The binder covers a largely helical surface of the iron transport-associated domain protein from the Bacillus cereus group, where methionines and aromatic side chains lie beside a short polar stretch. The binder is an antibody Fv.

Target sequence: GSHMASDPKNLKDGQYDIAFKVLKDKTEEISMMNQYVVSPARLTVKDGKKYIAMTLKNSEWITKFQTEKNGGFADAKVVSEDKAANTRVVEFEANDLFAKLNAKVKVDIDSMNYHHFYDVQIQFDPTKI

Starting Fv sequence: VH: QVQLVQSGAEVKKPGASVKLSCKASGYDITKYAIHWVRQAPGQSLEWLGWIISSINDKQYSQKFQDRVTITRDTSARTSYMELSSLRSGDTAVYFCARSDVITNIRVLDYWGKGTLVTVSS VL: DIQMTQSPDSLAVSLGERATINCKSSQSLFSSKSQKNYLAWYQQKPGQPPKVLIYWASNLYSGVPDRFSASGSGTDFTLTISSLQAADVAVYYCHQTHESPSTFGQGTKVEIK

Predicted starting complex, target first:
């Protein structure tokens, strides 16, 4: 039920795994950006706030990763990097796991002369926490 | 020992589609993109698009974007190029070629032998 | 799109003599970010795919004989064969990768005089 401890609206402080997908902005279509992320992500609940730690693949090609915060867009915090695996973990706030989170991602692959800004929405699956 | 092996010649009627293959061997395909480039008889080379098979990222020439689809099967080490709504102007040799995605040299350093596609009624 | 124009369309040169091929782009191929001109040269013999000779306008690709050289920047580029050999009879193409779509010149056919 909606009052259980595992209910995303009533989660206790702690860490959880949460599935997600990345959609093209304002659609239900999967974005190309799904090829650059690892699901599930780590969800940390602390003092009523929810933080998502997400692993990015082909990290050197992702030159901006921003999520919507307070009516604007903010860079996600880089919390770790693994240069050998070409990955990094970014962290951002996502306090409503039932809402799509707007994000902006820049992919730059200079060797291919490819420079593309993706407007996307991150959709979480809080029913499987 | 690098090889790009392309599928055999095709004869098509106007309005049909063709799907060509390019199988890679002898190198680490995660470090390269596959480009598709065509050459009409007696004409210059024309770039159609590229794909990075490991991440399925791709870019098409705007001229062809409504008719070209580039795909891959990573386990088969194969790229595919499909061209729809064929017309006589699509008669050409279609090459696949690779470029290094790590370095910024931007050259097609190995090419397949090409596949002749003939479009005639 | 960036248009690439080669001159001449055809060139006949005696064995052992110098061959010079020019390529002009409709826009600068220079990147201020990388400090490179994204211009390559390819050789194509009948019935064969193209083979890369030059990258970044002037750099000799690995395995290419040193009788080949190239220069230029911005919009004007040159490929030179210092002493033509029979094996150099081919069509030569310049190719820009500065801006999508990448585009090729119309080709210059080099023959023995």
């Amino acid at each position: 039920g909606s009052h259980m401890a595992s209910d995303p609206k009533n989660l206790k402080d702690g860490q959880y795994d949460i599935a997600f997908k990345v959609l093209k902005d304002k659609t239900e279509e999967i974005s190309m950006m799904n090829q650059y992320v690892v699901s599930p992500a780590r969800l940390t609940v602390k003092d009523g706030k929810k933080y998502i730690a997400m692993t990015l693949k082909n990290s050197e090609w992702i030159t901006k990763f921003q999520t919507e915060k307070n009516g604007g867009f903010a860079d996600a915090k880089v919390v770790s990097e693994d240069k050998a695996a070409n990955t990094r973990v970014v962290e951002f706030e996502a306090n409503d796991l039932f809402a799509k989170l707007n994000a902006k991602v820049k992919v730059d692959i200079d060797s291919m002369n490819y420079h593309h800004f993706y407007d996307v929405q991150i959709q979480f699956d809080p029913t499987k926490i | 020992q690098v090889q790009l092996v392309q599928s055999g010649a095709e004869v098509k009627k106007p309005g049909a589609s063709v799907k060509l293959s390019c199988k890679a061997s002898g190198y680490d395909i995660t470090k390269y993109a596959i480009h598709w480039v065509r050459q009409a008889p007696g004409q210059s080379l024309e770039w159609l698009g590229w794909i990075i098979s490991s991440i399925n990222d791709k870019q098409y020439s705007q001229k062809f974007q409504d008719r070209v689809t580039i795909t891959r099967d990573t386990s088969a080490r194969t790229s595919y190029m499909e061209l729809s709504s064929l017309r006589s102007g699509d008669t050409a040799v279609y090459f696949c070629a690779r470029s290094d995605v790590i370095t910024n040299i931007r050259v097609l350093d190995y090419w397949g032998k090409g596949t002749l596609v003939t479009v005639s009624s | 799109d960036i248009q690439m124009t080669q001159s001449p369309d055809s060139l006949a040169v005696s064995l052992g003599e110098r061959a010079t091929i020019n390529c002009k782009s409709s826009q600068s191929l220079f990147s201020s970010k990388s400090q490179k001109n994204y211009l390559a040269w390819y050789q194509q013999k009948p019935g064969q795919p193209p083979k890369v000779l030059i990258y970044w306008a002037s750099n000799l690709y690995s395995g290419v004989p040193d009788r080949f050289s190239a220069s230029g920047s911005g919009t004007d580029f040159t490929l030179t064969i210092s002493s033509l050999q029979a094996a150099d009879v081919a069509v030569y193409y310049c190719h820009q990768t500065h801006e999508s779509p990448s585009t090729f010149g119309q080709g210059t056919k080099v023959e023995i005089k």

Binder residues carry the prefix H: (heavy chain) or L: (light chain), and target residues have none. Numbering is sequential along each chain. All structures and effects on binding are computed predictions, not measurements.

In the starting model, H:Ala33, H:Trp50, H:Ile55 and H:Val101 together cover Tyr36, Trp61, Met112 and Tyr114, while H:Asp57 hydrogen-bonds to Tyr36. H:Asn104, H:Arg106, L:Lys33 and L:His98 meet the polar stretch of Asp110, Ser111 and Asn113. Each candidate is compared with its parent sequence, the best design up to that point.

## Candidate 1

Combining H:Ile52 to Thr, H:Asp57 to Gly, H:Asp100 to Glu and H:Thr103 to Pro yields a far looser predicted binder. In the parent, H:Ile52 grazes Trp61, Ile109 and Met112, H:Asp57 bonds to Tyr36, and the two CDR-H3 residues skim Ser111. The candidate cannot be placed reliably on the target, so its contacts are unknown. Glycine and proline could each alter a loop's shape, but no single substitution can be blamed. The parent is kept.

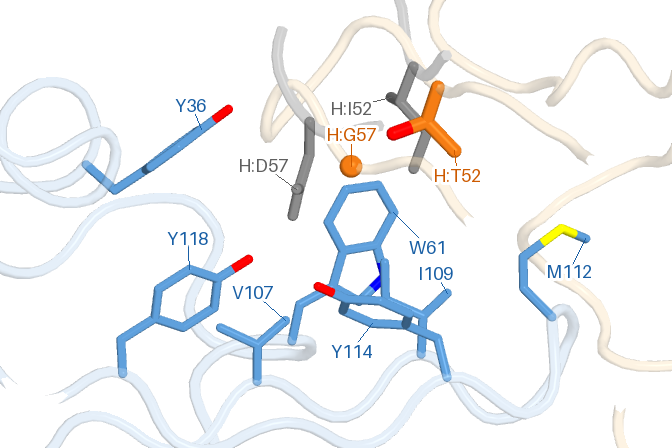
H:Asp57 to Gly and H:Ile52 to Thr, with old side chains in gray, new ones in orange, and target residues including Tyr36, Trp61 and Met112 in blue. In every panel, a dashed line is a polar contact in that particular model; the text counts only contacts that most of the models share.

## Candidate 2

For predicted binding, H:Ile52 to His is detrimental. This CDR-H2 position keeps its marginal contact with Trp61 but loses those with Ile109 and Met112, and a new contact between H:Asn56 and Met32 does not compensate. A polar imidazole probably suits these nonpolar surroundings less well than isoleucine, which is retained.

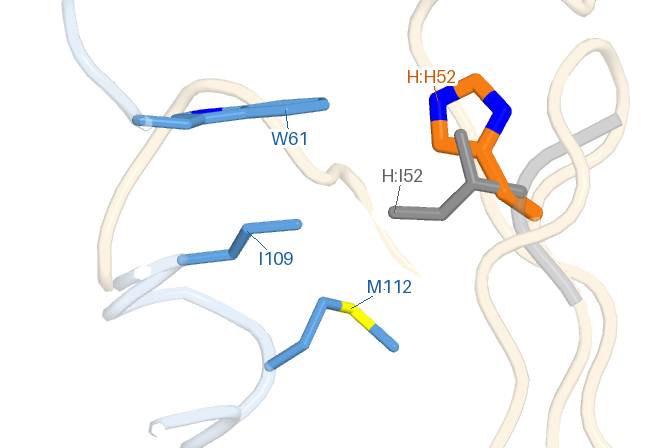
H:Ile52 to His, with Trp61, Ile109 and Met112.

## Candidate 3

Benchmarked against the parent sequence, the H:Asp100 to Ser variant ranks higher for predicted binding. Aspartate at this CDR-H3 position only brushes Ser111, and serine brushes both Ser111 and Met112. Such faint contacts hardly explain the gain, although removing a negative charge from a loop that faces Asp110 may help. H:Ser100 is carried forward.

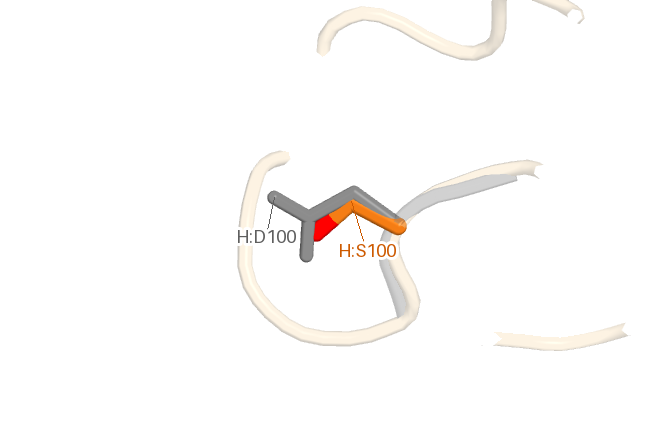
H:Asp100 to Ser, with no target residue near enough to be drawn.

## Candidate 4

H:Gln59 to Leu, applied to the new parent, yields a binder predicted to be about equivalent. The CDR-H2 glutamine rests against Tyr114, whereas leucine makes no persistent contact with the target. The glutamine contact thus appears dispensable, perhaps because H:Trp50 also covers Tyr114. The substitution is not adopted.

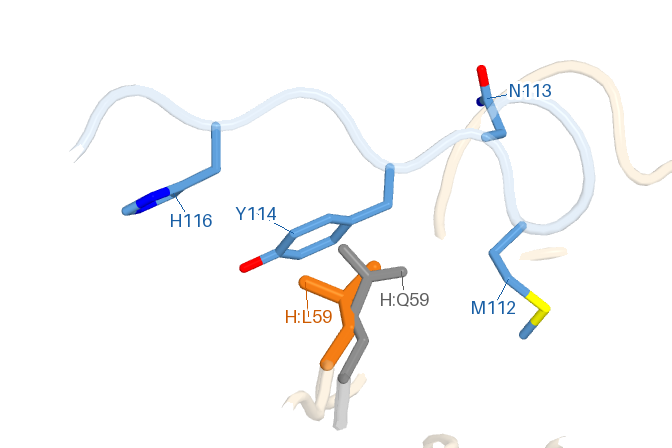
H:Gln59 to Leu, with Met112, Asn113, Tyr114 and His116.

## Candidate 5

For modelled binding, the combination of H:Ile52 to Phe, H:Lys58 to Trp, H:Arg106 to Asp and L:Lys33 to His is strongly detrimental. In the parent, H:Ile52 contacts Trp61 and H:Lys58 contacts Met32. H:Arg106 hydrogen-bonds to the Asp110 backbone and lies against Asn113, while L:Lys33 forms a salt bridge with Asp110. No dependable complex emerges for the candidate. Charge reversal near Asp110 and added bulk in CDR-H2 are plausible causes that cannot be separated. The parent stands.

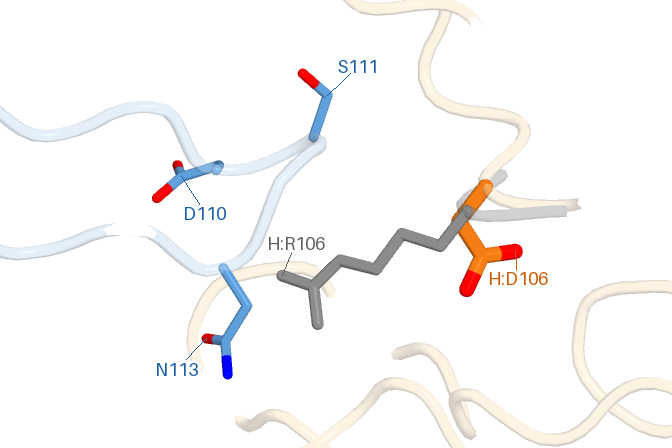
H:Arg106 to Asp, overlaid on the earlier design's pose, with Asp110, Ser111 and Asn113.

## Candidate 6

Compared with the parent sequence, the H:Asn104 to Asp variant ranks lower for predicted binding. The CDR-H3 asparagine lies against Asp110, but aspartate contacts Ser111 instead, and H:Asp57 also loses its packing against Tyr36. Because the substitution adds charge with little change in size, repulsion from Asp110 is a likely explanation. Asparagine is kept.

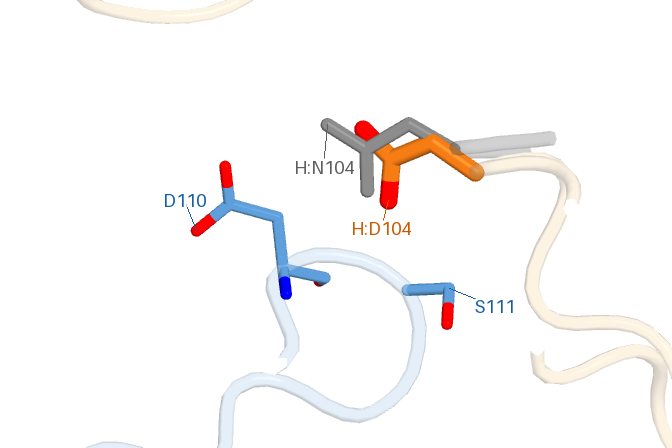
H:Asn104 to Asp, with Asp110 and Ser111.

## Candidate 7

L:His98 to Asn yields a binder expected to be on a par with the parent. With either residue, this CDR-L3 position makes a backbone hydrogen bond to Asn113. A main-chain interaction need not depend on the side chain, which probably accounts for the tolerance. The parent is unchanged.

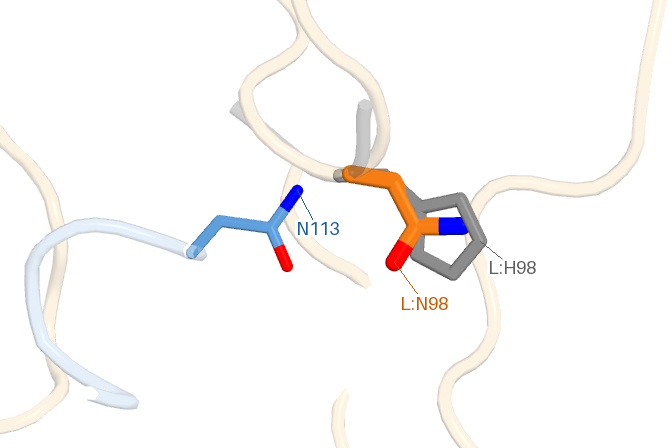
L:His98 to Asn, with Asn113.

## Candidate 8

For predicted binding, L:Lys33 to Tyr is essentially neutral. The salt bridge from CDR-L1 to Asp110 gives way to tyrosine packing against the same residue, and H:Asp57 gains a contact with Met32. Either the new packing offsets the lost ion pair, or that pair contributes little, as is common where water competes for the charges. Lysine is retained.

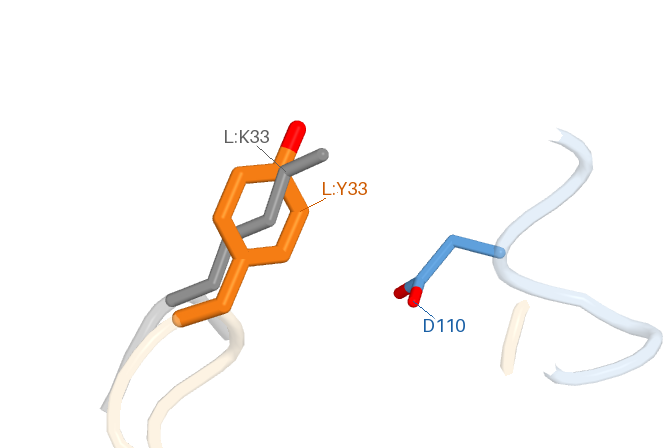
L:Lys33 to Tyr, with Asp110.

## Candidate 9

Benchmarked against the parent sequence, the H:Asp57 to Glu variant ranks about equally for computed binding. Aspartate in CDR-H2 both touches and hydrogen-bonds to Tyr36. The longer glutamate preserves these interactions, adds hydrogen bonds to Tyr114 and Tyr118, and rests against Tyr114. The cost of stripping water from a carboxylate may cancel the benefit of the added bonds. The substitution is not adopted.

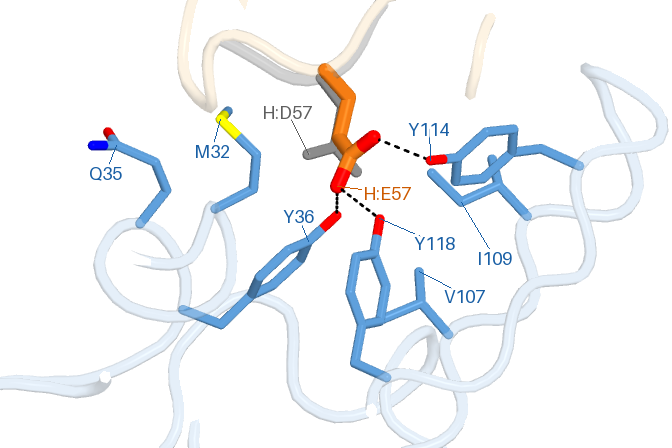
H:Asp57 to Glu, with target residues including Tyr36, Tyr114 and Tyr118.

## Candidate 10

Applied together, H:Ile52 to Phe, H:Asp57 to Tyr, H:Arg106 to His and L:Glu99 to Leu yield a much looser predicted binder. The parent's heavy-chain residues contact Trp61, Tyr36 and the Asp110 to Asn113 stretch, respectively, while L:Glu99 only skims Asn113. The candidate's placement is too uncertain to assign contacts. The aromatic rings may crowd CDR-H2, and histidine lacks arginine's reach, but neither effect is isolated. The parent is kept.

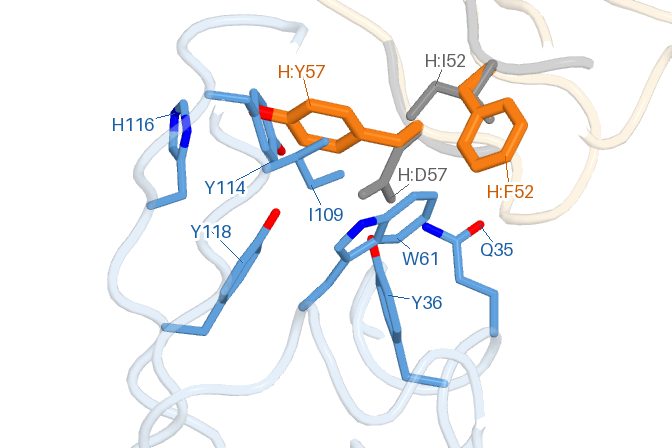
H:Asp57 to Tyr and H:Ile52 to Phe, overlaid on the earlier design's pose, with target residues including Tyr36, Trp61 and Tyr114.

## Candidate 11

For predicted binding, H:His35 to Glu is severely detrimental. The CDR-H1 histidine makes only glancing contact with Met112, yet the variant has no reliable bound arrangement. That contact alone does not explain so large a loss. This position usually lies partly buried near the junction of the variable domains, where a charge could disturb the support for the binding loops. Histidine stays.

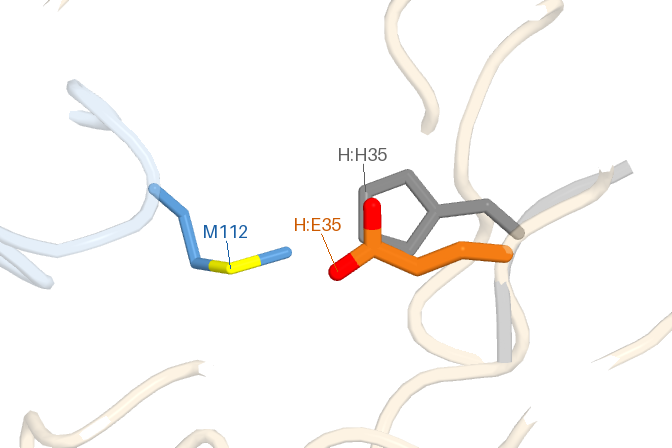
H:His35 to Glu, with Met112.

## Candidate 12

Set against the parent sequence, the H:Asp57 to Leu variant ranks higher for modelled binding. Leucine gives up the hydrogen bond and packing with Tyr36 and settles against Met32 and Tyr114. Together with the neutral glutamate result, this suggests that the methionine and tyrosine patch rewards nonpolar contact more than hydrogen bonds from a charged group. H:Leu57 is carried forward.

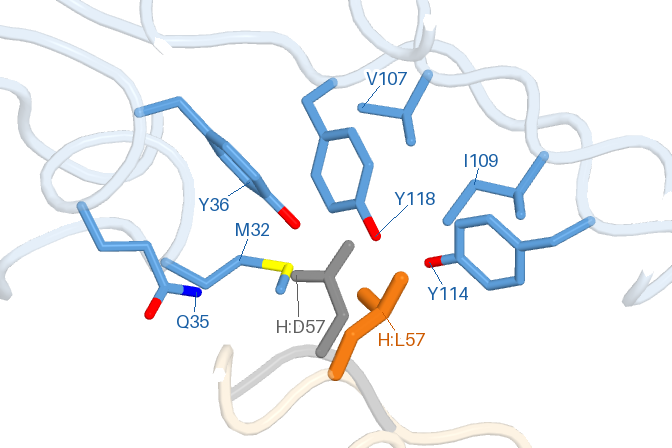
H:Asp57 to Leu, with target residues including Met32, Tyr36 and Tyr114.

## Candidate 13

Changing H:Leu57, H:Ser99, H:Arg106 and L:His98 each to Phe yields a binder predicted to be far looser. In the parent, H:Leu57 contacts Met32 and Tyr114, H:Ser99 grazes Met112, H:Arg106 engages the Asp110 backbone, Ser111 and Asn113, and the L:His98 backbone bonds to Asn113. The candidate gives no trustworthy complex. The rigid rings may not fit, and losing the arginine may also matter. None of these substitutions is kept.

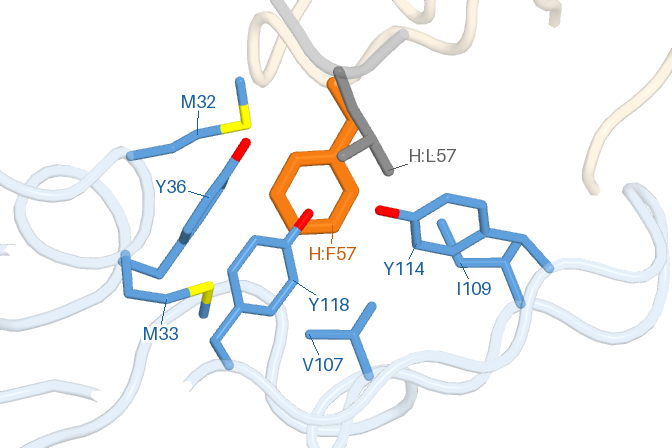
H:Leu57 to Phe, with target residues including Met32, Tyr36 and Tyr114.

## Candidate 14

For predicted binding, the combination of H:Val101 to Leu, H:Ile102 to Thr, H:Asn104 to Leu and L:His98 to Leu is beneficial. In CDR-H3, H:Leu101 preserves valine's contacts with Trp61 and Met112 and its backbone hydrogen bond to Ser111. H:Thr102 loses isoleucine's faint contact with Ser111, while H:Leu104 covers Ser111 in addition to Asp110. L:Leu98 keeps the backbone bond to Asn113. Fuller packing around preserved backbone bonds may explain the gain, although no substitution can be credited alone. All four are carried forward.

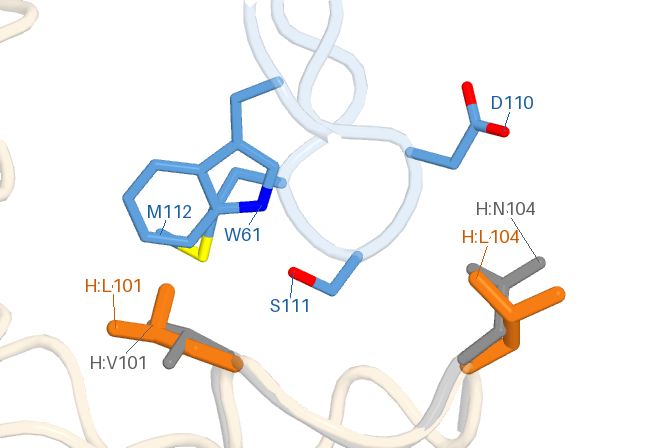
H:Val101 to Leu and H:Asn104 to Leu, with Trp61, Asp110, Ser111 and Met112.

## Resulting design and target preferences

Candidate 14 is the best design overall and ranks far above the start for predicted binding, with moderate confidence in its modelled interface. It carries H:Leu57, H:Ser100, H:Leu101, H:Thr102, H:Leu104 and L:Leu98.

Final Fv sequence: VH: QVQLVQSGAEVKKPGASVKLSCKASGYDITKYAIHWVRQAPGQSLEWLGWIISSINLKQYSQKFQDRVTITRDTSARTSYMELSSLRSGDTAVYFCARSSLTTLIRVLDYWGKGTLVTVSS VL: DIQMTQSPDSLAVSLGERATINCKSSQSLFSSKSQKNYLAWYQQKPGQPPKVLIYWASNLYSGVPDRFSASGSGTDFTLTISSLQAADVAVYYCHQTLESPSTFGQGTKVEIK

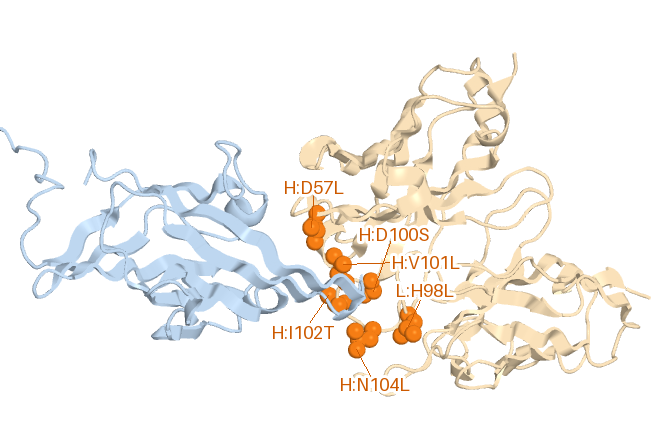
The whole final complex, with the target in pale blue, the binder in pale orange, and side chains that differ from the start as orange spheres.

The predictions favor a nonpolar heavy-chain surface over the target's methionines and aromatic rings. H:Ala33, H:Trp50 and H:Leu101 surround Met112, and the aliphatic H:Ile52, H:Ile55 and H:Leu101 cover Trp61. At H:57, leucine against Met32 and Tyr114 is preferred to an acidic residue.

Along the polar stretch, the models favor uncharged residues at H:100 and H:104 and preserve the backbone hydrogen bonds from H:101 and L:98. The L:98 side chain can vary, and L:33 accepts lysine or tyrosine. H:Arg106 is prudent to keep, although it is replaced only alongside other substitutions.

The predictions disfavor a carboxylate facing Asp110, glutamate at H:35, histidine at H:52, and combinations that introduce several aromatic rings while removing H:Arg106.